Nanobody design against a Bacteroidales DjlA-domain protein

An aspartate on a helix, flanked by hydrophobic side chains, marks this acidic site on a co-chaperone DjlA N-terminal domain-containing protein from Bacteroidales. All structures and binding outcomes here were computed, and none was measured.

Target: MNVILSKQEKYAIVSVLIKIMEADGIIDPHEVEFLDGVLVDLNISEQEMEIIQEYDLGQDIAIIKQLSNEKMNAAKELFIKMAKCDGYADPRELQIISSLA

Starting nanobody: QVQLVESGGGSVQPGGSLRLSCVVSGYTLSIRAIGWFRQVPGKGLEWVSGIKLRDDSTYYADSVKGRFTISQDNAKNTVYLQMNSLKPEDTAMYYCAAGVRFSRDPNLYAYWGKGTQVTVSS

Predicted structure:
């Protein structure tokens, strides 16, 4: 991700990635590996991860809907990649992504 | 690569004690919880206990509360399950699992050990 994000923007994006990963009710290692890569790229600390775990979807949507077009496109690319990590695009994962449109 | 290895299983008489260990290697920032699950052959996985790694919050199924204690030793990357007052119905294969957050649902844990057998019989 090659845009500069605020702290709250990073947290909301990571929070949505976790919710997409959990949405189909089955988590596999490829999804966790993708999440770990994003955490490194965004320089998310252990303490920040604890804050992110407390974000709900409503808070996430409010922050993400205020993103610039460039930031929104970058975020949507990550969300779609998470949804396709194991070769399947589950309808529940796609529903989360569409709610951010 | 996240890997989990259980040990400490064995055979004991009713009323006995065992301490299971789950050694976790390859920790990543996303792994925030460890759960213990057990399975009797022919049945589904049963959640036993869980721990949140950052704050040591611990959780127990009603069937084991007061008898089992989950704990962690961060210096050894190890989670323990101390099992006291064991009953024949505790006989099962015990698995540890690692996930992004605490859950009682085994499907939400991405990484699993191969299990250690606990047998409680006279």
């Amino acid at each position: 991700m090659n845009v500069i994000l605020s702290k709250q923007e990073k947290y909301a994006i990571v929070s949505v990635l976790i919710k997409i990963m959990e949405a189909d009710g089955i988590i596999d290692p490829h999804e966790v590996e993708f999440l770990d890569g994003v955490l490194v790229d965004l320089n998310i600390s252990e303490q920040e991860m604890e804050i992110i775990q407390e974000y709900d979807l409503g808070q996430d949507i409010a922050i993400i809907k205020q993103l610039s077009n460039e930031k929104m496109n970058a975020a949507k690319e990550l969300f779609i990649k998470m949804a396709k990590c194991d070769g399947y695009a589950d309808p529940r994962e796609l529903q989360i992504i569409s709610s951010l449109a | 690569q996240v890997q989990l290895v259980e040990s400490g299983g064995g055979s004991v008489q009713p009323g006995g004690s065992l301490r299971l260990s789950c050694v976790v290697s390859g920790y990543t920032l996303s792994i925030r919880a460890i759960g213990w699950f057990r399975q009797v052959p022919g049945k589904g996985l049963e959640w036993v206990s869980g721990i949140k790694l950052r704050d040591d919050s611990t959780y127990y199924a009603d069937s084991v509360k007061g008898r089992f204690t989950i704990s962690q030793d961060n210096a050894k990357n190890t989670v323990y399950l101390q099992m006291n007052s064991l009953k024949p119905e505790d006989t099962a294969m015990y698995y540890c699992a690692a996930g992004v957050r605490f859950s009682r649902d085994p499907n939400l844990y991405a990484y699993w050990g191969k299990g250690t057998q606990v047998t409680v019989s006279s």

That aspartate, target D36, initially hydrogen-bonded to binder T28 and S30 in CDR1. Binder R32 paired with target E46 and E50, while CDR3 covered target M21, E22 and the G25–D28 loop. Numbering is sequential along each chain, and all substitutions are in the binder.

Trial 1. S30H/N107H appeared, by prediction, to bind far less strongly than the starting design. No reliable complex emerged. S30 had hydrogen-bonded to target D36 beside L35, and N107 in CDR3 had paired backbones with target I27. Histidine may have crowded the serine's space, though either change could have been responsible.

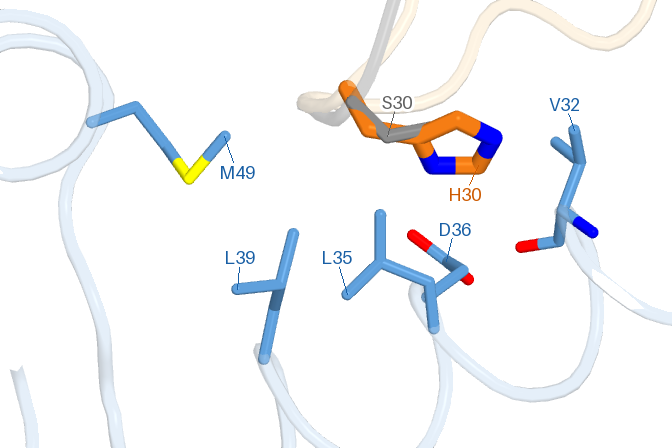
S30H near target L35 and D36, with the old side chain gray, the new one orange and target residues blue. These views use one predicted model apiece and draw its polar contacts as dashes; a bond that most other predictions lack is treated as absent in the text.

Trial 2. L108Y/A110G was a far worse predicted binder than the start. These CDR3 residues had rested against the target loop, L108 on G25 and I27, and A110 on I27 and D28. The variant could not be placed reliably, so neither added bulk nor the lost methyl could be singled out.

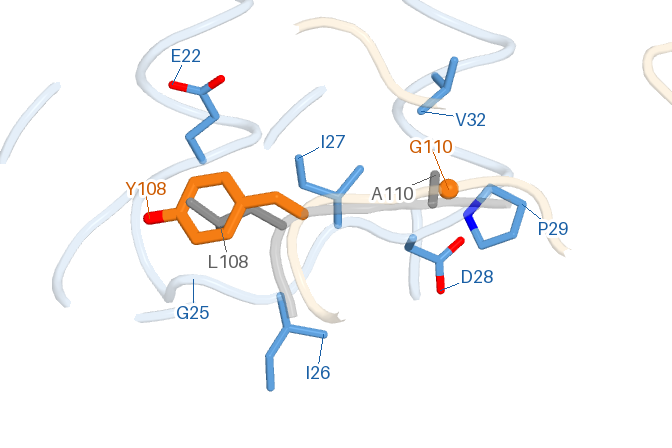
L108Y/A110G near target G25, I27 and D28.

Trial 3. With S30D/I31P, expected affinity fell sharply. The binding geometry was uncertain. Aspartate would have brought negative charge beside target D36, while proline, replacing a residue that only grazed target V32, could have distorted CDR1.

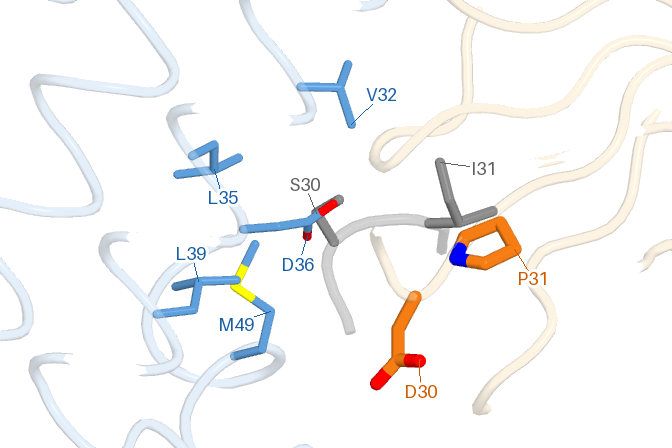
S30D/I31P laid onto the earlier design's pose, near target V32, L35 and D36.

Trial 4. R32L/A110Q bound far less tightly than the start in the prediction. No dependable arrangement was found. Leucine could not keep the salt bridges to target E46 and E50, and glutamine may have been too large beside target I27 and D28.

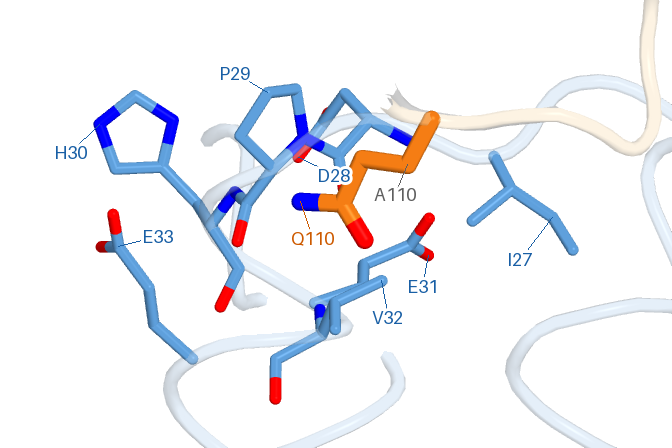
A110Q laid onto the earlier design's pose, near target I27, D28 and P29.

Trial 5. V100I/L108R appeared, by prediction, to bind more strongly than the start. In CDR3, I100 kept valine's contact with target M21 and backbone hydrogen bond to Q53, and touched E22 instead of I18 and L35. R108 gave up target I27 but hydrogen-bonded to the backbone of E22. Better filling or charge complementarity could have helped, and both substitutions were carried forward.

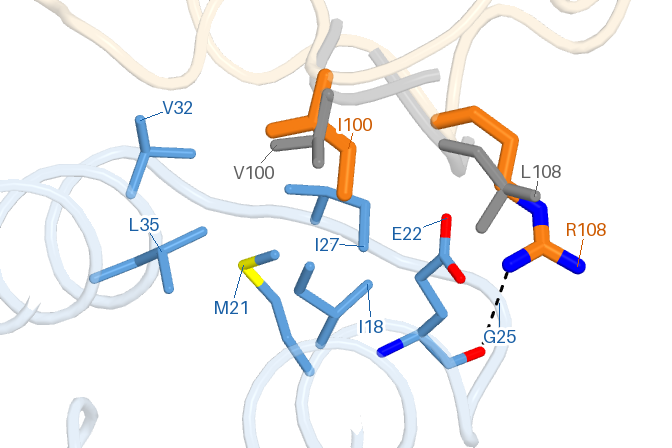
V100I/L108R near target M21, E22 and G25.

Trial 6. N107R/A110G was a far worse predicted binder than the best design so far. R107 preserved the contact with target I26 and the backbone pairing with I27. G110 only skimmed the target surface where alanine had nestled against I27, D28 and P29, making the missing methyl the likelier cause.

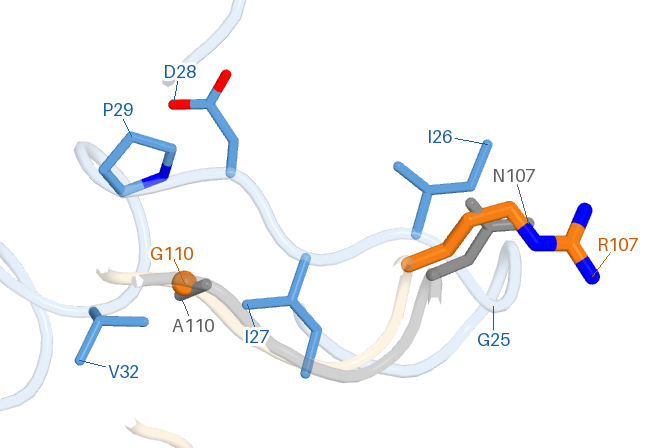
N107R/A110G near target I26, I27, D28 and P29.

Trial 7. With L29I/R108P, expected affinity was about unchanged. In CDR1, I29 kept target L39 and reached E46, but lost a backbone hydrogen bond to D36. P108 lost the bond to target E22 and hardly met the surface. Either those bonds mattered little or the changes offset each other, and neither substitution was kept.

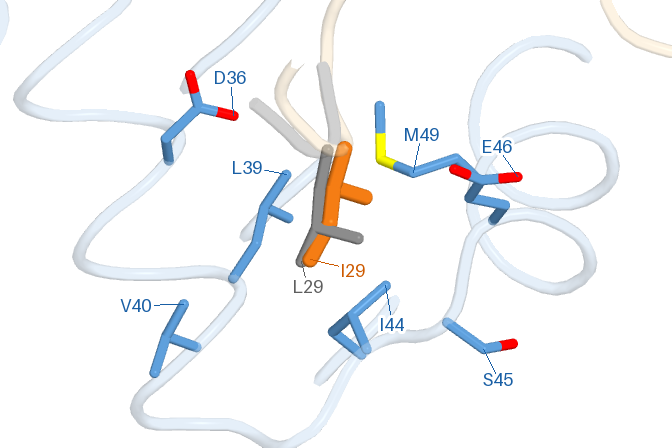
L29I near target D36, L39 and E46.

Trial 8. R32N/R108L bound about as tightly as the best design so far in the prediction. N32 replaced the salt bridge to target E50 with a hydrogen bond, and L108 traded the bond to target E22 for contact with I27. A neutral polar partner for the glutamate apparently sufficed here, but the design stayed as it was.

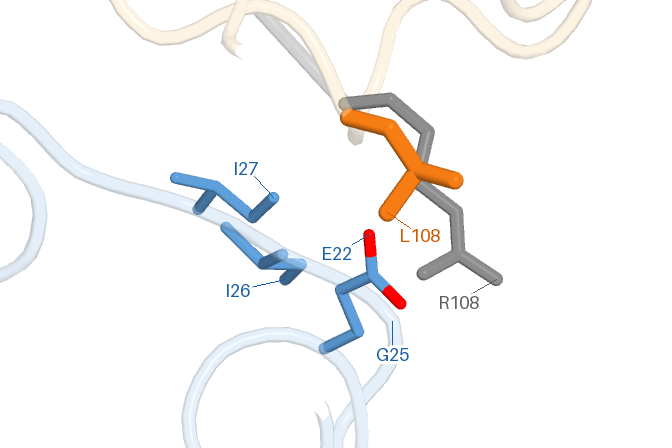
R108L near target E22, G25 and I27.

Trial 9. R32D/N107P appeared, by prediction, to bind far less strongly than the best design so far. Its placement was unreliable. Aspartate would be expected to repel target E50, and proline lacks the amide hydrogen that backbone pairing with target I27 may have required.

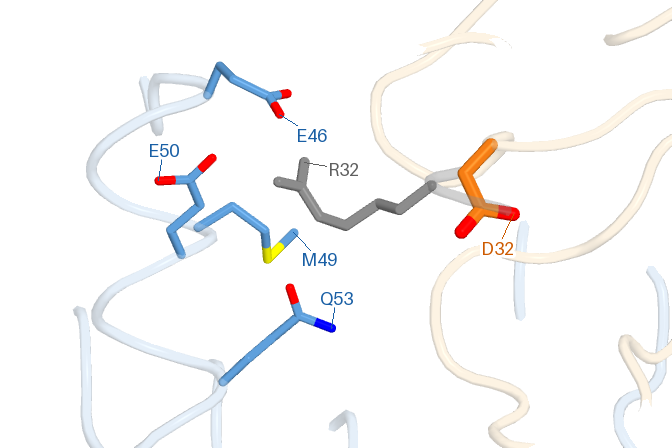
R32D near target E46 and E50.

Trial 10. Y27R/N107R was a better predicted binder than the best design so far. In CDR1, Y27 had only brushed target D36 and V40, whereas R27 formed a salt bridge with E46. R107 retained asparagine's contacts with target I26 and I27. The new salt bridge was the visible gain, though both charges suited an acidic target, and both were carried forward.

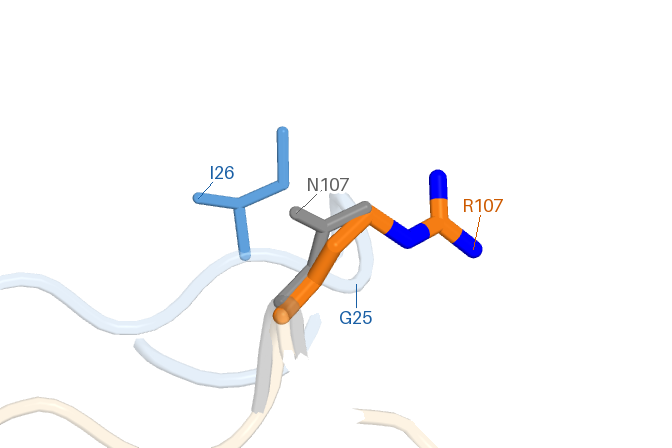
N107R near target G25 and I26.

Trial 11. With R32Y/R54K, expected affinity fell sharply. Y32 touched target M49 but lost the salt bridge to E50, which K54 in CDR2 took up while leaving E46. Binder I100 also lost its backbone bond to target Q53, suggesting that the disturbance spread across the interface.

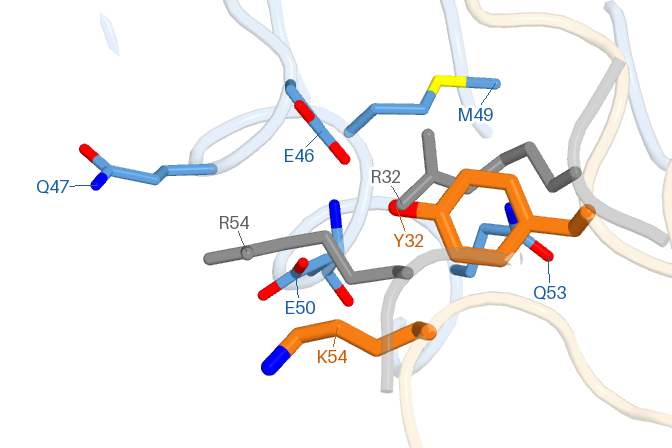
R32Y/R54K near target E46, M49, E50 and Q53.

Trial 12. R108L/Y109N bound less tightly than the best design so far in the prediction. L108 again exchanged the bond to target E22 for contact with I27, which both residues at binder position 109 scarcely reached. Since trial 8 had tolerated leucine, the tyrosine may have supported CDR3's shape, but the contacts did not settle this.

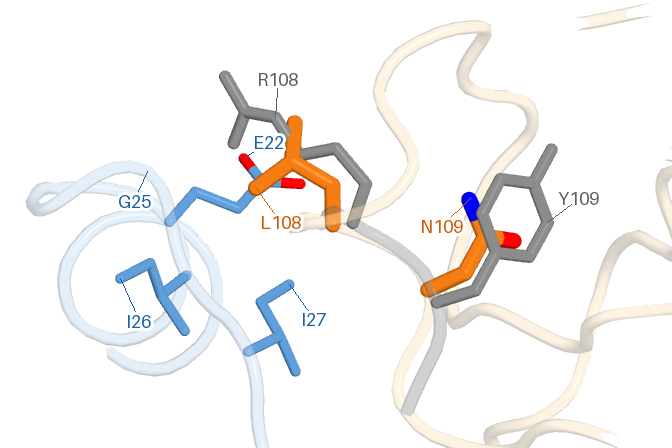
R108L/Y109N near target E22, G25 and I27.

Trial 13. R107D/R108Q appeared, by prediction, to bind less strongly than the best design so far. D107 kept the contacts with target I26 and I27, while Q108 hydrogen-bonded to the backbone of target G25 instead of E22. Making CDR3 more negative against an acidic surface was a plausible cost.

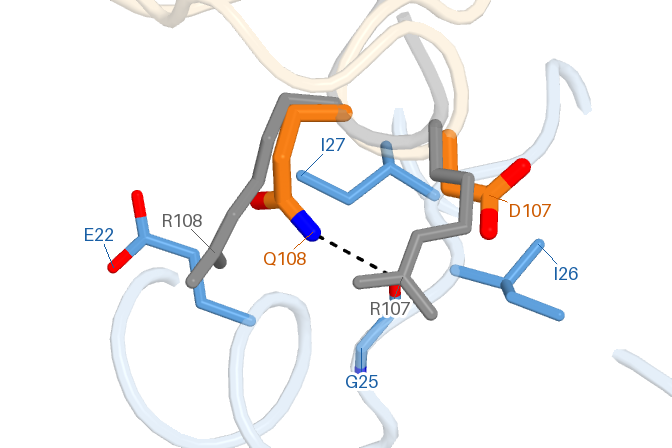
R107D/R108Q near target E22, G25, I26 and I27.

Trial 14. S30L/R108Y was a far worse predicted binder than the best design so far. L30 touched target V32, L35, D36 and L39, but its hydrogen bonds to D36 disappeared, as did binder T28's. Y108 kept target G25 without the bond to E22. Trials 7 and 8 had tolerated losing that bond, so disruption around D36 seemed the likelier cause.

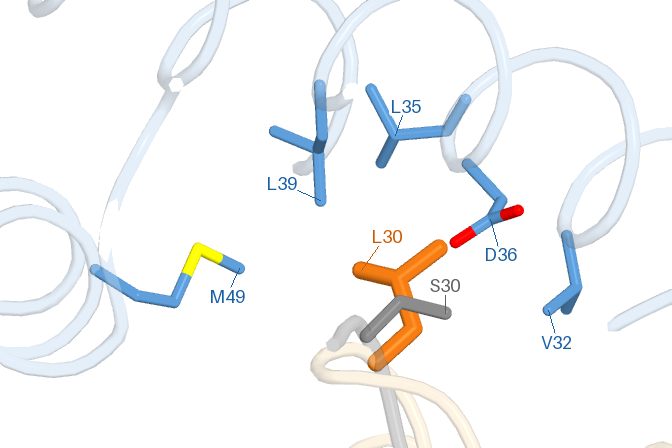
S30L near target V32, L35, D36 and L39.

Trial 15. With L29I/S57I, expected affinity rose. I29 touched target L39 as well as E46, where leucine in the preceding design had touched only E46, and binder R101 gained target Q53. Position 57 in CDR2 made no lasting target contact before or after. A closer CDR1 fit may have helped, although L29I had brought no net gain in trial 7, and both were carried forward.

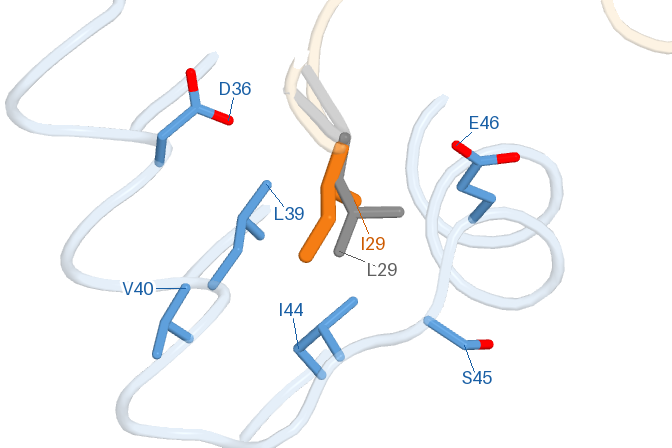
L29I near target L39 and E46.

Trial 16. R32Y/R54K, on this newer background, bound far less tightly than the best design so far in the prediction. Y32 hydrogen-bonded to the backbone of target E46 and touched Q53, but lost the salt bridges to E46 and E50. K54 paired with target E50, while binder S30 lost its backbone bond to target D36. Given that asparagine had been tolerated, aromatic bulk may have mattered beyond the lost charge.

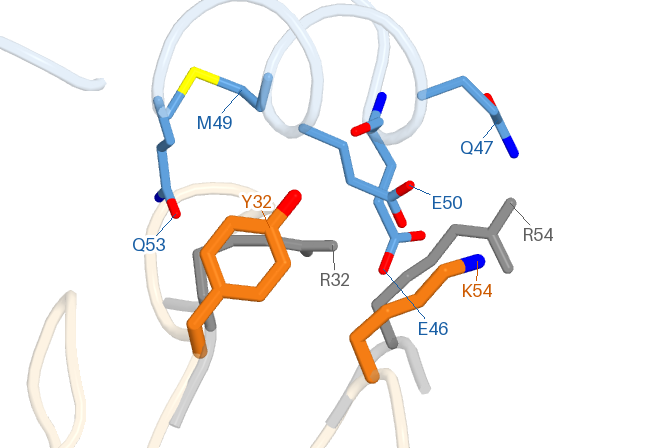
R32Y/R54K near target E46, E50 and Q53.

Trial 17. T28E/I29L appeared, by prediction, to bind far less strongly than the best design so far. E28 replaced threonine's hydrogen bond to target D36 with a nearby like charge. L29 kept target L39 and E46, so repulsion was the more convincing explanation.

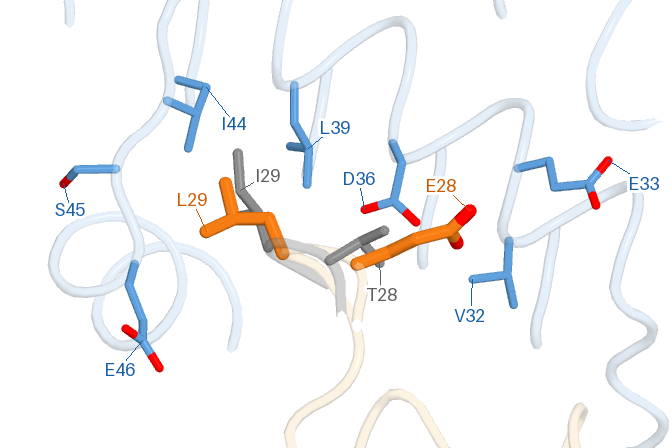
T28E/I29L near target D36, L39 and E46.

Trial 18. S30K/Y109R was a far worse predicted binder than the best design so far. No trustworthy complex was obtained. Lysine could in principle complement target D36, but like every replacement tried for S30 it was larger than serine. Losing Y109, at the fringe of target I27, may also have contributed.

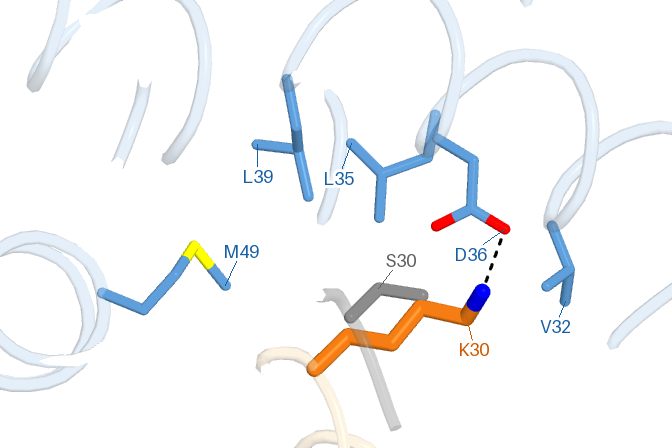
S30K near target L35 and D36.

Trial 19. With R107K/R108L, expected affinity was about unchanged. K107 preserved the positive charge and the contacts with target I26 and I27, while L108 again swapped the bond to target E22 for contact with I27. Arginine seemed dispensable at both positions, and neither substitution was kept.

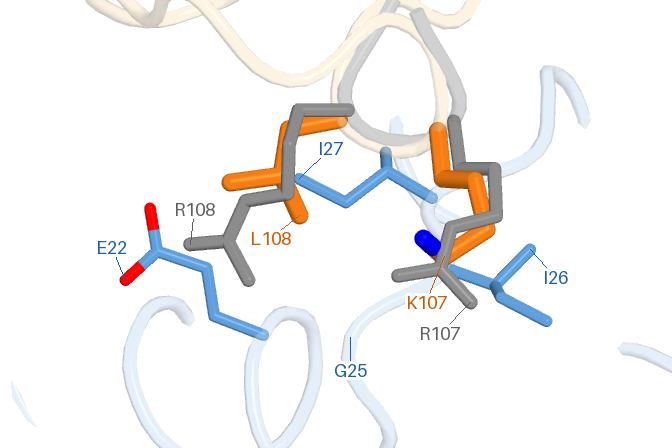
R107K/R108L near target E22, G25, I26 and I27.

The best design overall came from trial 15 and carried Y27R, L29I, S57I, V100I, N107R and L108R. It had a confidently modelled interface and was predicted to bind far better than the start.

Final nanobody: QVQLVESGGGSVQPGGSLRLSCVVSGRTISIRAIGWFRQVPGKGLEWVSGIKLRDDITYYADSVKGRFTISQDNAKNTVYLQMNSLKPEDTAMYYCAAGIRFSRDPRRYAYWGKGTQVTVSS

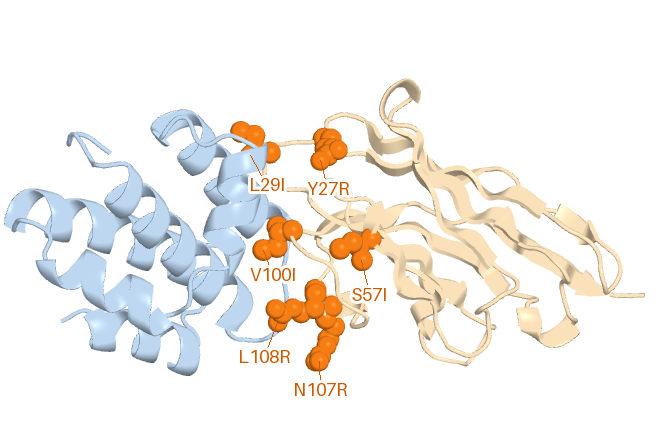
The final complex, with the target pale blue, the binder pale orange and side chains that differ from the start as orange spheres.

The predictions favored small hydroxyl side chains, binder T28 and S30, at target D36, with I29 against target L39. Around target E46 and E50 they favored binder arginines at 27, 32 and 54, although asparagine was tolerated at 32. In CDR3 they favored I100 against target M21, a small A110 against the target loop, and a positive residue at 107 with its backbone paired to target I27. Binder R101 at target E22 and Y111 at target P29 and V32 were never varied, while position 108 accepted arginine, leucine or proline.

Because substitutions came in pairs, individual effects remained inferences. With that caveat, the predictions argued against acidic residues at binder positions 28, 30, 32 and 107, anything larger than serine at 30, tyrosine or leucine at 32, and replacing Y109 or A110.